# Side-chain preferences at an antibody interface with HPr

## The sequences and the site

The target was the phosphocarrier protein HPr from Anaerococcus: MYEQKVTLTNEIGLHARPASIFIRAAVKFPCDITVEKNGRSYNAKSIMSVLSMSASNGDELIIRASGDSEEEAVKSLVEVIENKINNQ

The starting binder was an antibody Fv with these heavy and light variable domains: VH: QVQLVQSGAEVKKPGSSVKVSCKASGYTFTSSAISWVRQAPGQGLEYLGYIIPVNGQLNYNEKFKGRVTITADKSTSTAYMELSSLRSEDTAVYYCARLKQEDPELLSMDVWGQGTMVTVSS VL: DVVMTQSPLSLPVTLGQPASISCRSSQSLLGSDGISFLNWFQQRPGQSPRRLIYKGSDRSSGVPDRFSGSGSGTDFTLKISRVEAEDVGVYYCMQNTVAPYTFGQGTKLEIK

The predicted pose of the binder on its target:
């Protein structure tokens, strides 16, 4: 199991288009991946789960992965949150 | 069986508002999203937005932002769409449709309500 | 916004003959797993739309196997192998890759 904290800094958070970008990155990895917000866990590979999280600017998230490629998966998703979801 | 039943037809004057209801049955209301689509007479389909009932998260088509308000009431399994500052070009049939997760990345409109005709005339 | 372009817009067909409707998107609809986020809806006269196809090629429950969807990325086709009288109506493609979700203009299928 590998995990890393990351803070959302994009203005609109993880809705609609940013959520799709995040999930598309997550589904490329074979491991189980979750996102924790305020002590609740969400499936990083499910659009309904991610949208239900209601993650916004300033929220602290914990990205966790368990299984094959767990470290690469977490680092990739942190990169997505920090650098990719703002390109719209 | 999954059903979406909408409120009845409305006739409105320009400048007023209309609120259309969409009652869901036959599934767990909070497991899916509800979207709204309209169709002007003789025209195609136009997306208005959706709501995620479990937490109230919204997406609006920017074309209608500021005039459309989508809400949901979990206790009655009912979604609502309100359109304000009505104009004659808002005359249309308004549909609700369930957005079901068919794939990790995909929500799709799998079940539609029967439609609600809204006529705006001066 | 992603523009969805259907052709033809009017499609008269003889009963029992095949029909084919084209839909083209202004952007790729391809997801990361090779699935295209393209839907087809049928709207019979006086009725609400009914989903026929999702994911580009998956038939919804209860949709006859004479309906098939194909294509990937930006170019998609709905085929009806043998048109029946009940197939009269307007057919719409829709993308749900990028909000706002957008529809093609519709193709009116008629029996000639």
């Amino acid at each position: 199991m590998y995990e890393q904290k990351v803070t959302l800094t994009n203005e609109i958070g993880l809705h609609a288009r940013p959520a799709s970008i995040f999930i598309r990155a997550a589904v490329k990895f074979p491991c189980d991946i979750t996102v924790e917000k305020n002590g609740r866990s969400y499936n990083a590979k499910s659009i309904m789960s991610v949208l239900s999280m209601s993650a916004s600017n300033g929220d602290e998230l914990i990205i966790r992965a368990s299984g094959d490629s767990e470290e690469e998966a977490v680092k990739s998703l942190v990169e997505v949150i920090e650098n990719k979801i703002n390109n719209q | 069986q999954v059903q979406l039943v909408q409120s009845g037809a409305e006739v409105k004057k320009p400048g007023s508002s209309v609120k259309v209801s969409c009652k869901a049955s036959g599934y767990t209301f909070t497991s899916s999203a509800i979207s709204w689509v309209r169709q002007a007479p003789g025209q195609g389909l136009e997306y208005l937005g959706y709501i995620i009932p479990v937490n109230g998260q919204l997406n609006y088509n920017e074309k209608f932002k500021g005039r459309v308000t989508i809400t949901a009431d979990k206790s009655t399994s009912t979604a609502y769409m309100e359109l304000s500052s009505l104009r004659s070009e808002d005359t249309a049939v308004y549909y609700c449709a369930r957005l079901k997760q068919e794939d990790p990345e995909l929500l799709s409109m799998d079940v539609w309500g029967q439609g609600t005709m809204v006529t705006v005339s001066s | 916004d992603v523009v969805m372009t259907q052709s033809p817009l009017s499609l008269p067909v003889t009963l029992g003959q095949p029909a084919s409707i084209s839909c083209r998107s202004s952007q790729s609809l391809l997801g990361s797993d090779g699935i295209s986020f393209l839907n087809w809806f049928q709207q019979r006269p006086g009725q609400s739309p009914r989903r026929l196809i999702y994911k580009g090629s998956d038939r919804s429950s209860g949709v006859p196997d004479r309906f098939s969807g194909s294509g990937s990325g930006t170019d998609f086709t709905l085929k009806i192998s043998r048109v029946e009288a009940e197939d009269v109506g307007v057919y719409y493609c829709m993308q749900n890759t990028v909000a706002p979700y957008t529809f093609g203009q519709g193709t009116k299928l008629e029996i000639k």

Binder residues carry the prefix H: or L: for the heavy or light chain, and residues without a prefix belong to the target. Numbering is sequential along each chain and follows no antibody scheme. All structures and effects reported here came from computational prediction, and none was measured.

The site had a hydrophobic patch formed by the helical residues Ile47, Met48 and Leu51, and a more basic stretch that included Arg17, Arg24, Val27 and Lys28. In the starting model, CDR-H3 covered Ile47 and Met48 with H:Gln101 and H:Leu107. H:Gln101 also hydrogen-bonded to Ser46 and the Met48 backbone, H:Pro104 made a main-chain hydrogen bond with Ile47, and H:Glu105 formed a salt bridge with Arg24.

In CDR-H2, H:Ile52 lay against Met48 and Leu51, H:Val54 against Ser52, and H:Gln57 against His15 and Leu51. H:Asn55 hydrogen-bonded to Ser54 and the backbone of Leu51 and Ser52. The light chain met Arg24 through L:Ser32 and L:Phe37, and Arg17 through L:Val98.

Each mutant was built on and compared with the baseline, meaning the best design at that point, beginning with the starting Fv.

## The hydrophobic patch and the neighbouring arginines

The H:L107A/L:V98W mutant was predicted to bind the target less avidly than the baseline. H:Leu107 had packed against Ile47 and Met48, and L:Val98 against Arg17, but the mutant could not be placed reliably on the target. Alanine may have left the hydrophobic patch partly uncovered, or tryptophan may have crowded CDR-L3. The effects could not be separated, and neither substitution was kept.

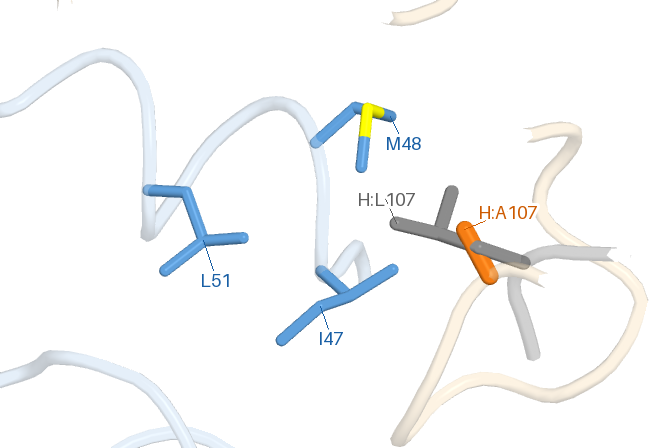
H:L107A is shown with Ile47, Met48 and Leu51, with the old side chain in gray, the new one in orange and target residues in blue. Only one of the repeated predictions is pictured each time, with dashes for its possible hydrogen bonds; the text goes by what most predictions agree on, which may be fewer bonds.

H:Y50M in CDR-H2 was expected to leave affinity for the target essentially intact. The tyrosine had only grazed Ala16 and Leu51, and methionine made no consistent contact. The aromatic ring therefore seemed to contribute little at this edge of the site. The baseline retained H:Tyr50.

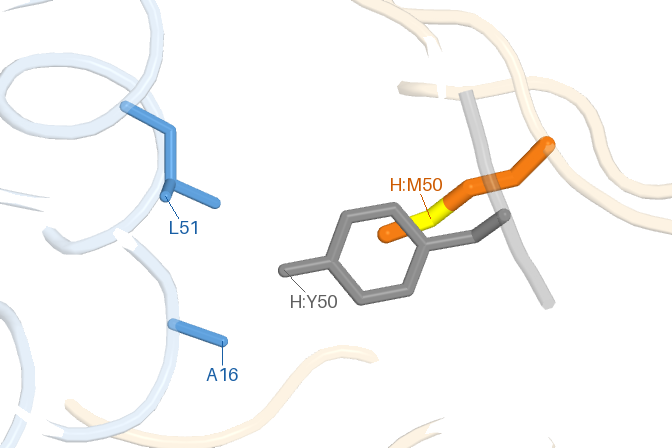
H:Y50M is shown with target residues Ala16 and Leu51.

Versus the baseline, the L:T97R variant was modelled as the weaker binder. The CDR-L3 threonine had made only slight contact with Ser20 and Arg24, and the mutant's pose was too uncertain to assign new contacts. A long, positively charged side chain near Arg17 and Arg24 could plausibly have been repelled, so even a lightly engaged position could carry a penalty. The substitution was dropped.

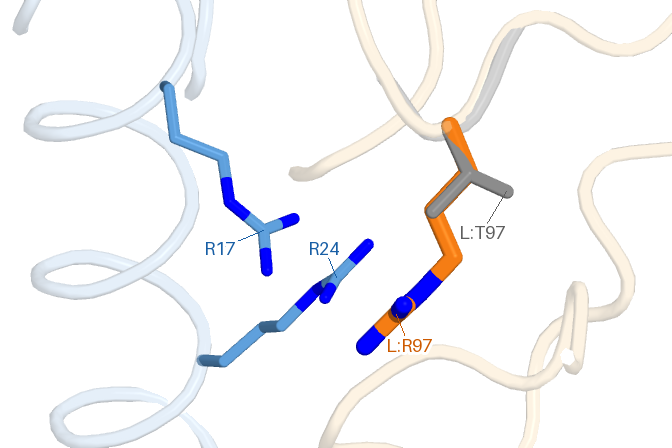
L:T97R is laid onto the baseline pose, beside target residues Arg17 and Arg24.

## CDR-H3 and CDR-H1 around Ile47 and Met48

The H:P104M mutant was predicted to bind about as well as the baseline. Methionine preserved the main-chain hydrogen bond with Ile47 and added packing against Val27 and Lys45. A bond between backbones can survive a change of side chain, which may explain the tolerance. The added packing brought no evident benefit, and proline stayed.

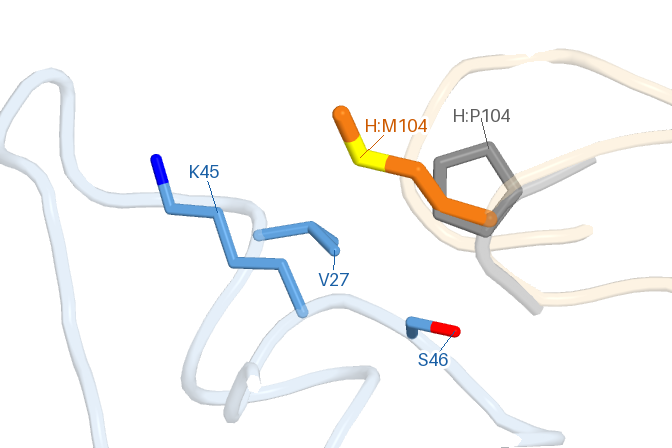
H:P104M is shown with target residues Val27, Lys45 and Ser46.

H:P104E, at the same position, was expected to lower affinity. No dependable pose emerged, so the fate of the bond to Ile47 was unknown. Since methionine had been tolerated, neither the loss of the proline ring nor greater length was a likely cause by itself. More plausibly, a carboxylate was costly to desolvate beside Val27, even with Lys45 nearby. The baseline was unchanged.

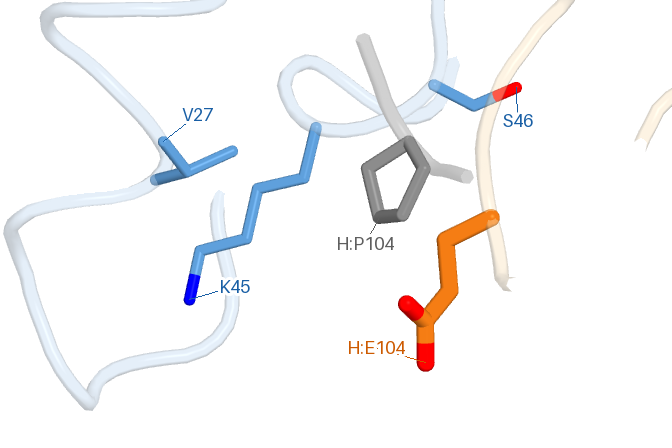
H:P104E is laid onto the baseline pose, beside target residues Val27, Lys45 and Ser46.

Against the baseline, the H:Q101R/H:E105Y variant was computed to be by far the weaker binder. H:Gln101 had combined hydrogen bonds to Ser46 and the Met48 backbone with packing on Ile47 and Met48, while H:Glu105 had paired with Arg24. The mutant had no trustworthy placement. Arginine may have fitted poorly in the space glutamine occupied, and tyrosine could not supply a salt bridge, but the share of each was unresolved. Both were discarded.

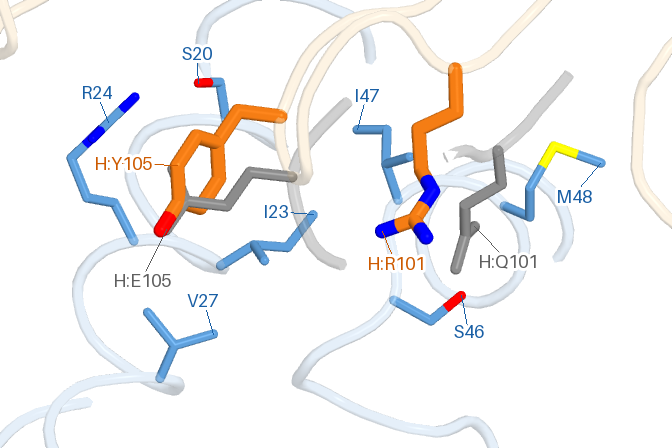
H:Q101R/H:E105Y is shown with target residues Ser20, Ile23, Arg24, Val27, Ser46, Ile47 and Met48.

The H:A33E mutant was predicted to bind less avidly than the baseline. This CDR-H1 alanine had just brushed Met48, and the glutamate's contacts could not be established. A larger, charged group may have been hard to accommodate at the margin of the hydrophobic patch. Alanine was retained.

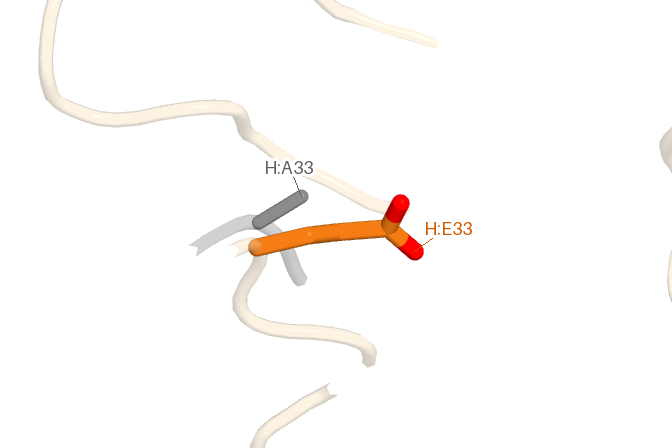
H:A33E is shown with no target residue close enough to be drawn.

## The light-chain loops along the Arg24 helix

L:S32I in CDR-L1 was expected to leave affinity about where it was. Serine had rested against Arg24 and hydrogen-bonded to its backbone. Isoleucine gave up that bond and packed against Arg24, Val27 and Lys28, suggesting a roughly even exchange of a polar contact for nonpolar surface. The starting Fv remained the baseline.

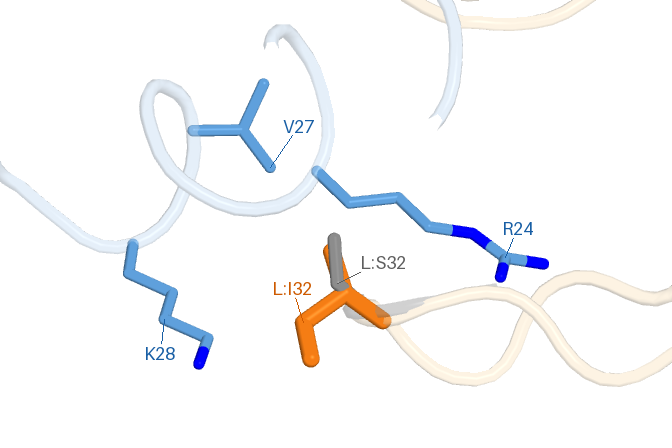
L:S32I is shown with target residues Arg24, Val27 and Lys28.

Versus the baseline, the L:D33Q variant was modelled as the stronger binder. Aspartate had made no stable contact, whereas glutamine packed against Val27 and hydrogen-bonded to its backbone. Glutamine is longer by a methylene group and its amide can donate a hydrogen bond to a carbonyl, which probably suited this position. Hydrogen bonds also appeared elsewhere, from H:Gln57 to His15, from H:Gln101 to the Ile47 backbone and from L:Thr97 to Arg24, so the benefit may not have been purely local. This mutant became the baseline.

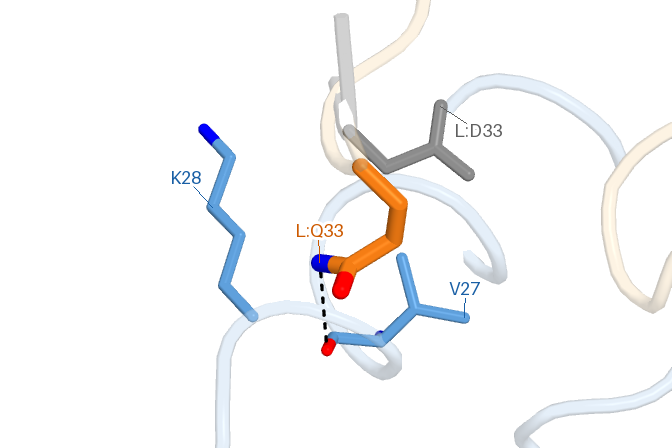
L:D33Q is shown with target residues Val27 and Lys28.

The L:T97E mutant was predicted to bind more avidly than this new baseline. Threonine had by then been hydrogen-bonding to Arg24 through both its side chain and its backbone. Glutamate kept the backbone bond, packed against Arg24 and formed salt bridges with Arg17 and Arg24, although L:Val98 lost its contact with Arg17. Either the complementary charge or the added packing could have accounted for the gain. The substitution was carried forward with L:D33Q.

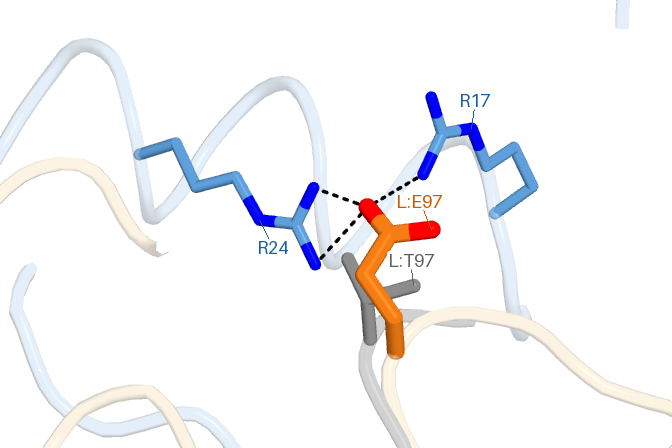
L:T97E is shown with target residues Arg17 and Arg24.

L:E97F was expected to leave affinity largely intact. Phenylalanine lost the salt bridges but preserved the backbone hydrogen bond and the packing with Arg24. Elsewhere, H:Asn59 met Ala16, L:Ser32 bonded to the Arg24 backbone and L:Val98 returned to Arg17, while H:Glu105 lost a contact with Val27. A negative charge thus appeared dispensable here. Packing on Arg24 without repelling it may have been what mattered, or the other new contacts may have compensated. The baseline kept L:Glu97.

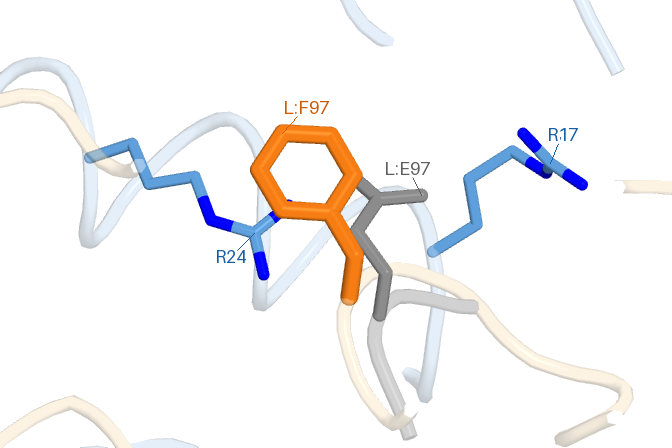
L:E97F is shown with target residues Arg17 and Arg24.

## The heavy-chain loops and their light-chain neighbours

Compared with the baseline, the H:D103S variant was computed to be the stronger binder. Aspartate and serine alike only skimmed Ile47, so the direct contacts did not explain the result. Nearby, H:Gln101 gained packing on Ser46 and H:Pro104 on Val27. Meanwhile H:Gln101 lost its bond to the Ile47 backbone, H:Glu105 its contact with Val27, and L:Glu97 its backbone bond to Arg24. A small neutral residue may have let CDR-H3 settle differently. H:Ser103 joined the baseline.

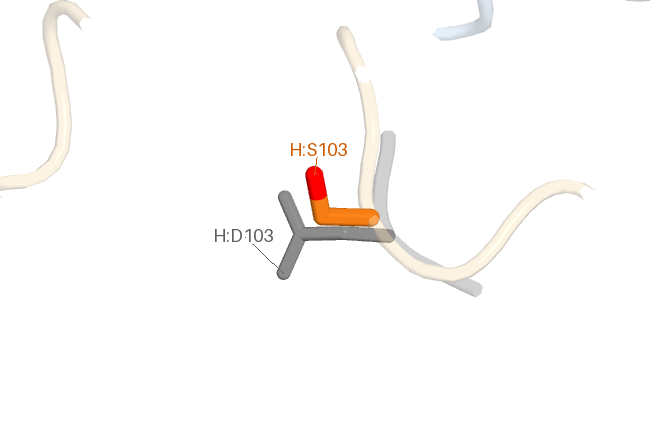
H:D103S is shown with no target residue near enough to be drawn.

The H:I52V mutant was predicted to bind much as the baseline did. Isoleucine had packed against Met48 in that baseline, and valine lay against Leu51 instead. L:Val98 regained contact with Arg17 as L:Glu97 lost its salt bridge to that residue. Either branched hydrophobic side chain seemed able to cover part of the patch, and isoleucine was left in place.

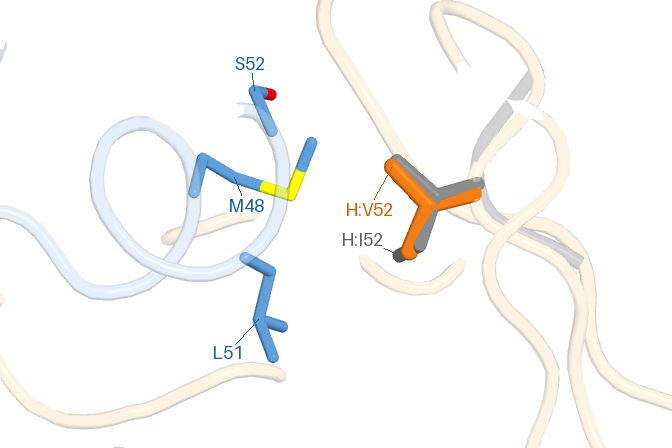
H:I52V is shown with target residues Met48, Leu51 and Ser52.

H:Q57L/L:I35F was expected to raise affinity for the target. H:Gln57 had packed against His15 and hydrogen-bonded to the Leu51 backbone, whereas leucine packed against both residues. In CDR-L1, neither L:Ile35 nor L:Phe35 made a lasting target contact. Wider nonpolar coverage of Leu51 was a plausible explanation, but an indirect effect of the phenylalanine could not be excluded because neither substitution was tried alone. Both entered the baseline.

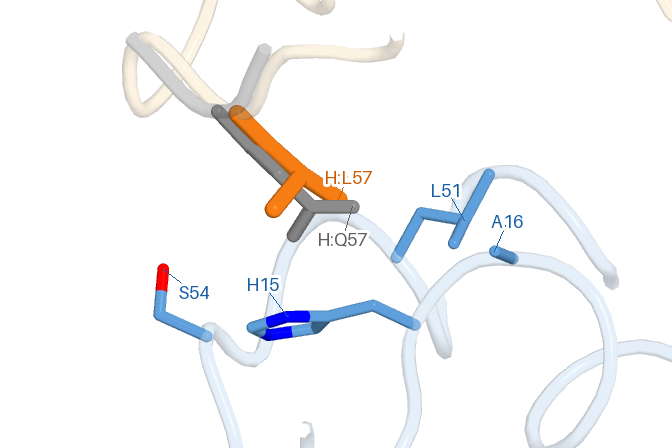
H:Q57L is shown with target residues His15, Ala16, Leu51 and Ser54.

Versus that baseline, the H:S31G/L:E97R variant was modelled as a much weaker binder. In CDR-H1, serine and glycine each made only glancing contact with Met48. L:Arg97 kept the backbone bond and packing with Arg24, but it lost the salt bridges and placed a positive charge close to that arginine. Packing was also lost between H:Gln101 and Ser46, H:Pro104 and Val27, and L:Phe37 and Arg24. Repulsion would agree with the earlier L:T97R result, although added flexibility from glycine might have contributed. Neither substitution was kept.

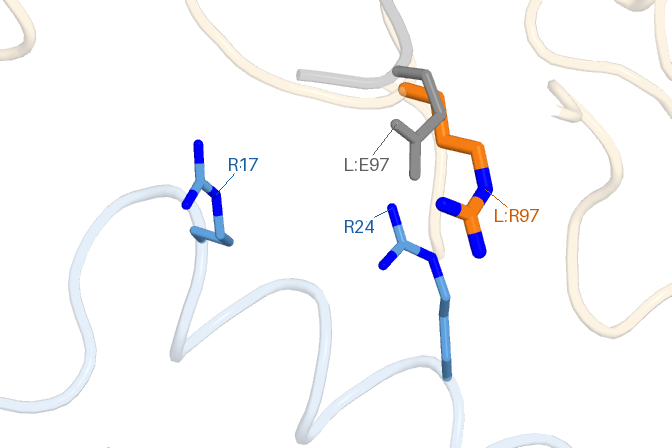
L:E97R is shown with target residues Arg17 and Arg24.

## The whole interface

The best design overall carried H:Q57L/H:D103S/L:D33Q/L:I35F/L:T97E. It was predicted to bind far more strongly than the starting Fv, and its interface was modelled with confidence.

Its sequence was: VH: QVQLVQSGAEVKKPGSSVKVSCKASGYTFTSSAISWVRQAPGQGLEYLGYIIPVNGLLNYNEKFKGRVTITADKSTSTAYMELSSLRSEDTAVYYCARLKQESPELLSMDVWGQGTMVTVSS VL: DVVMTQSPLSLPVTLGQPASISCRSSQSLLGSQGFSFLNWFQQRPGQSPRRLIYKGSDRSSGVPDRFSGSGSGTDFTLKISRVEAEDVGVYYCMQNEVAPYTFGQGTKLEIK

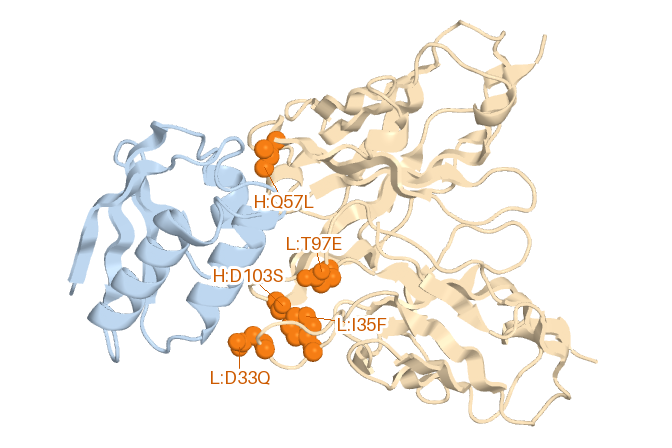
The final complex is shown with the target in pale blue, the binder in pale orange and the side chains that differ from the start as orange spheres.

On the hydrophobic side of HPr, the predictions favored nonpolar coverage bordered by hydrogen bonds. H:Leu107, H:Ile52 and H:Leu57 covered Ile47, Met48 and Leu51, and valine served about equally in place of H:Ile52. H:Val54 rested on Ser52, the neutral amides of H:Asn55 and H:Gln101 bonded to target serines and backbone, and the main chain of H:Pro104 held Ile47, as it did with methionine there. Serine was preferred to aspartate at H:103. Support for H:Val54 and H:Asn55 came from contacts alone, and H:57, H:101, H:107 and L:35 were varied only in double mutants.

Along the basic helix, the predictions favored a glutamine at L:33 that reached Val27, and glutamate or phenylalanine at L:97 against Arg24, which L:Ser32 and L:Phe37 also contacted. They disfavored arginine at L:97 and glutamate at H:33 or H:104, as well as the paired changes H:L107A/L:V98W and H:Q101R/H:E105Y. Overall, the models favored a binder that kept added negative charge away from the hydrophobic patch and positive charge away from Arg17 and Arg24.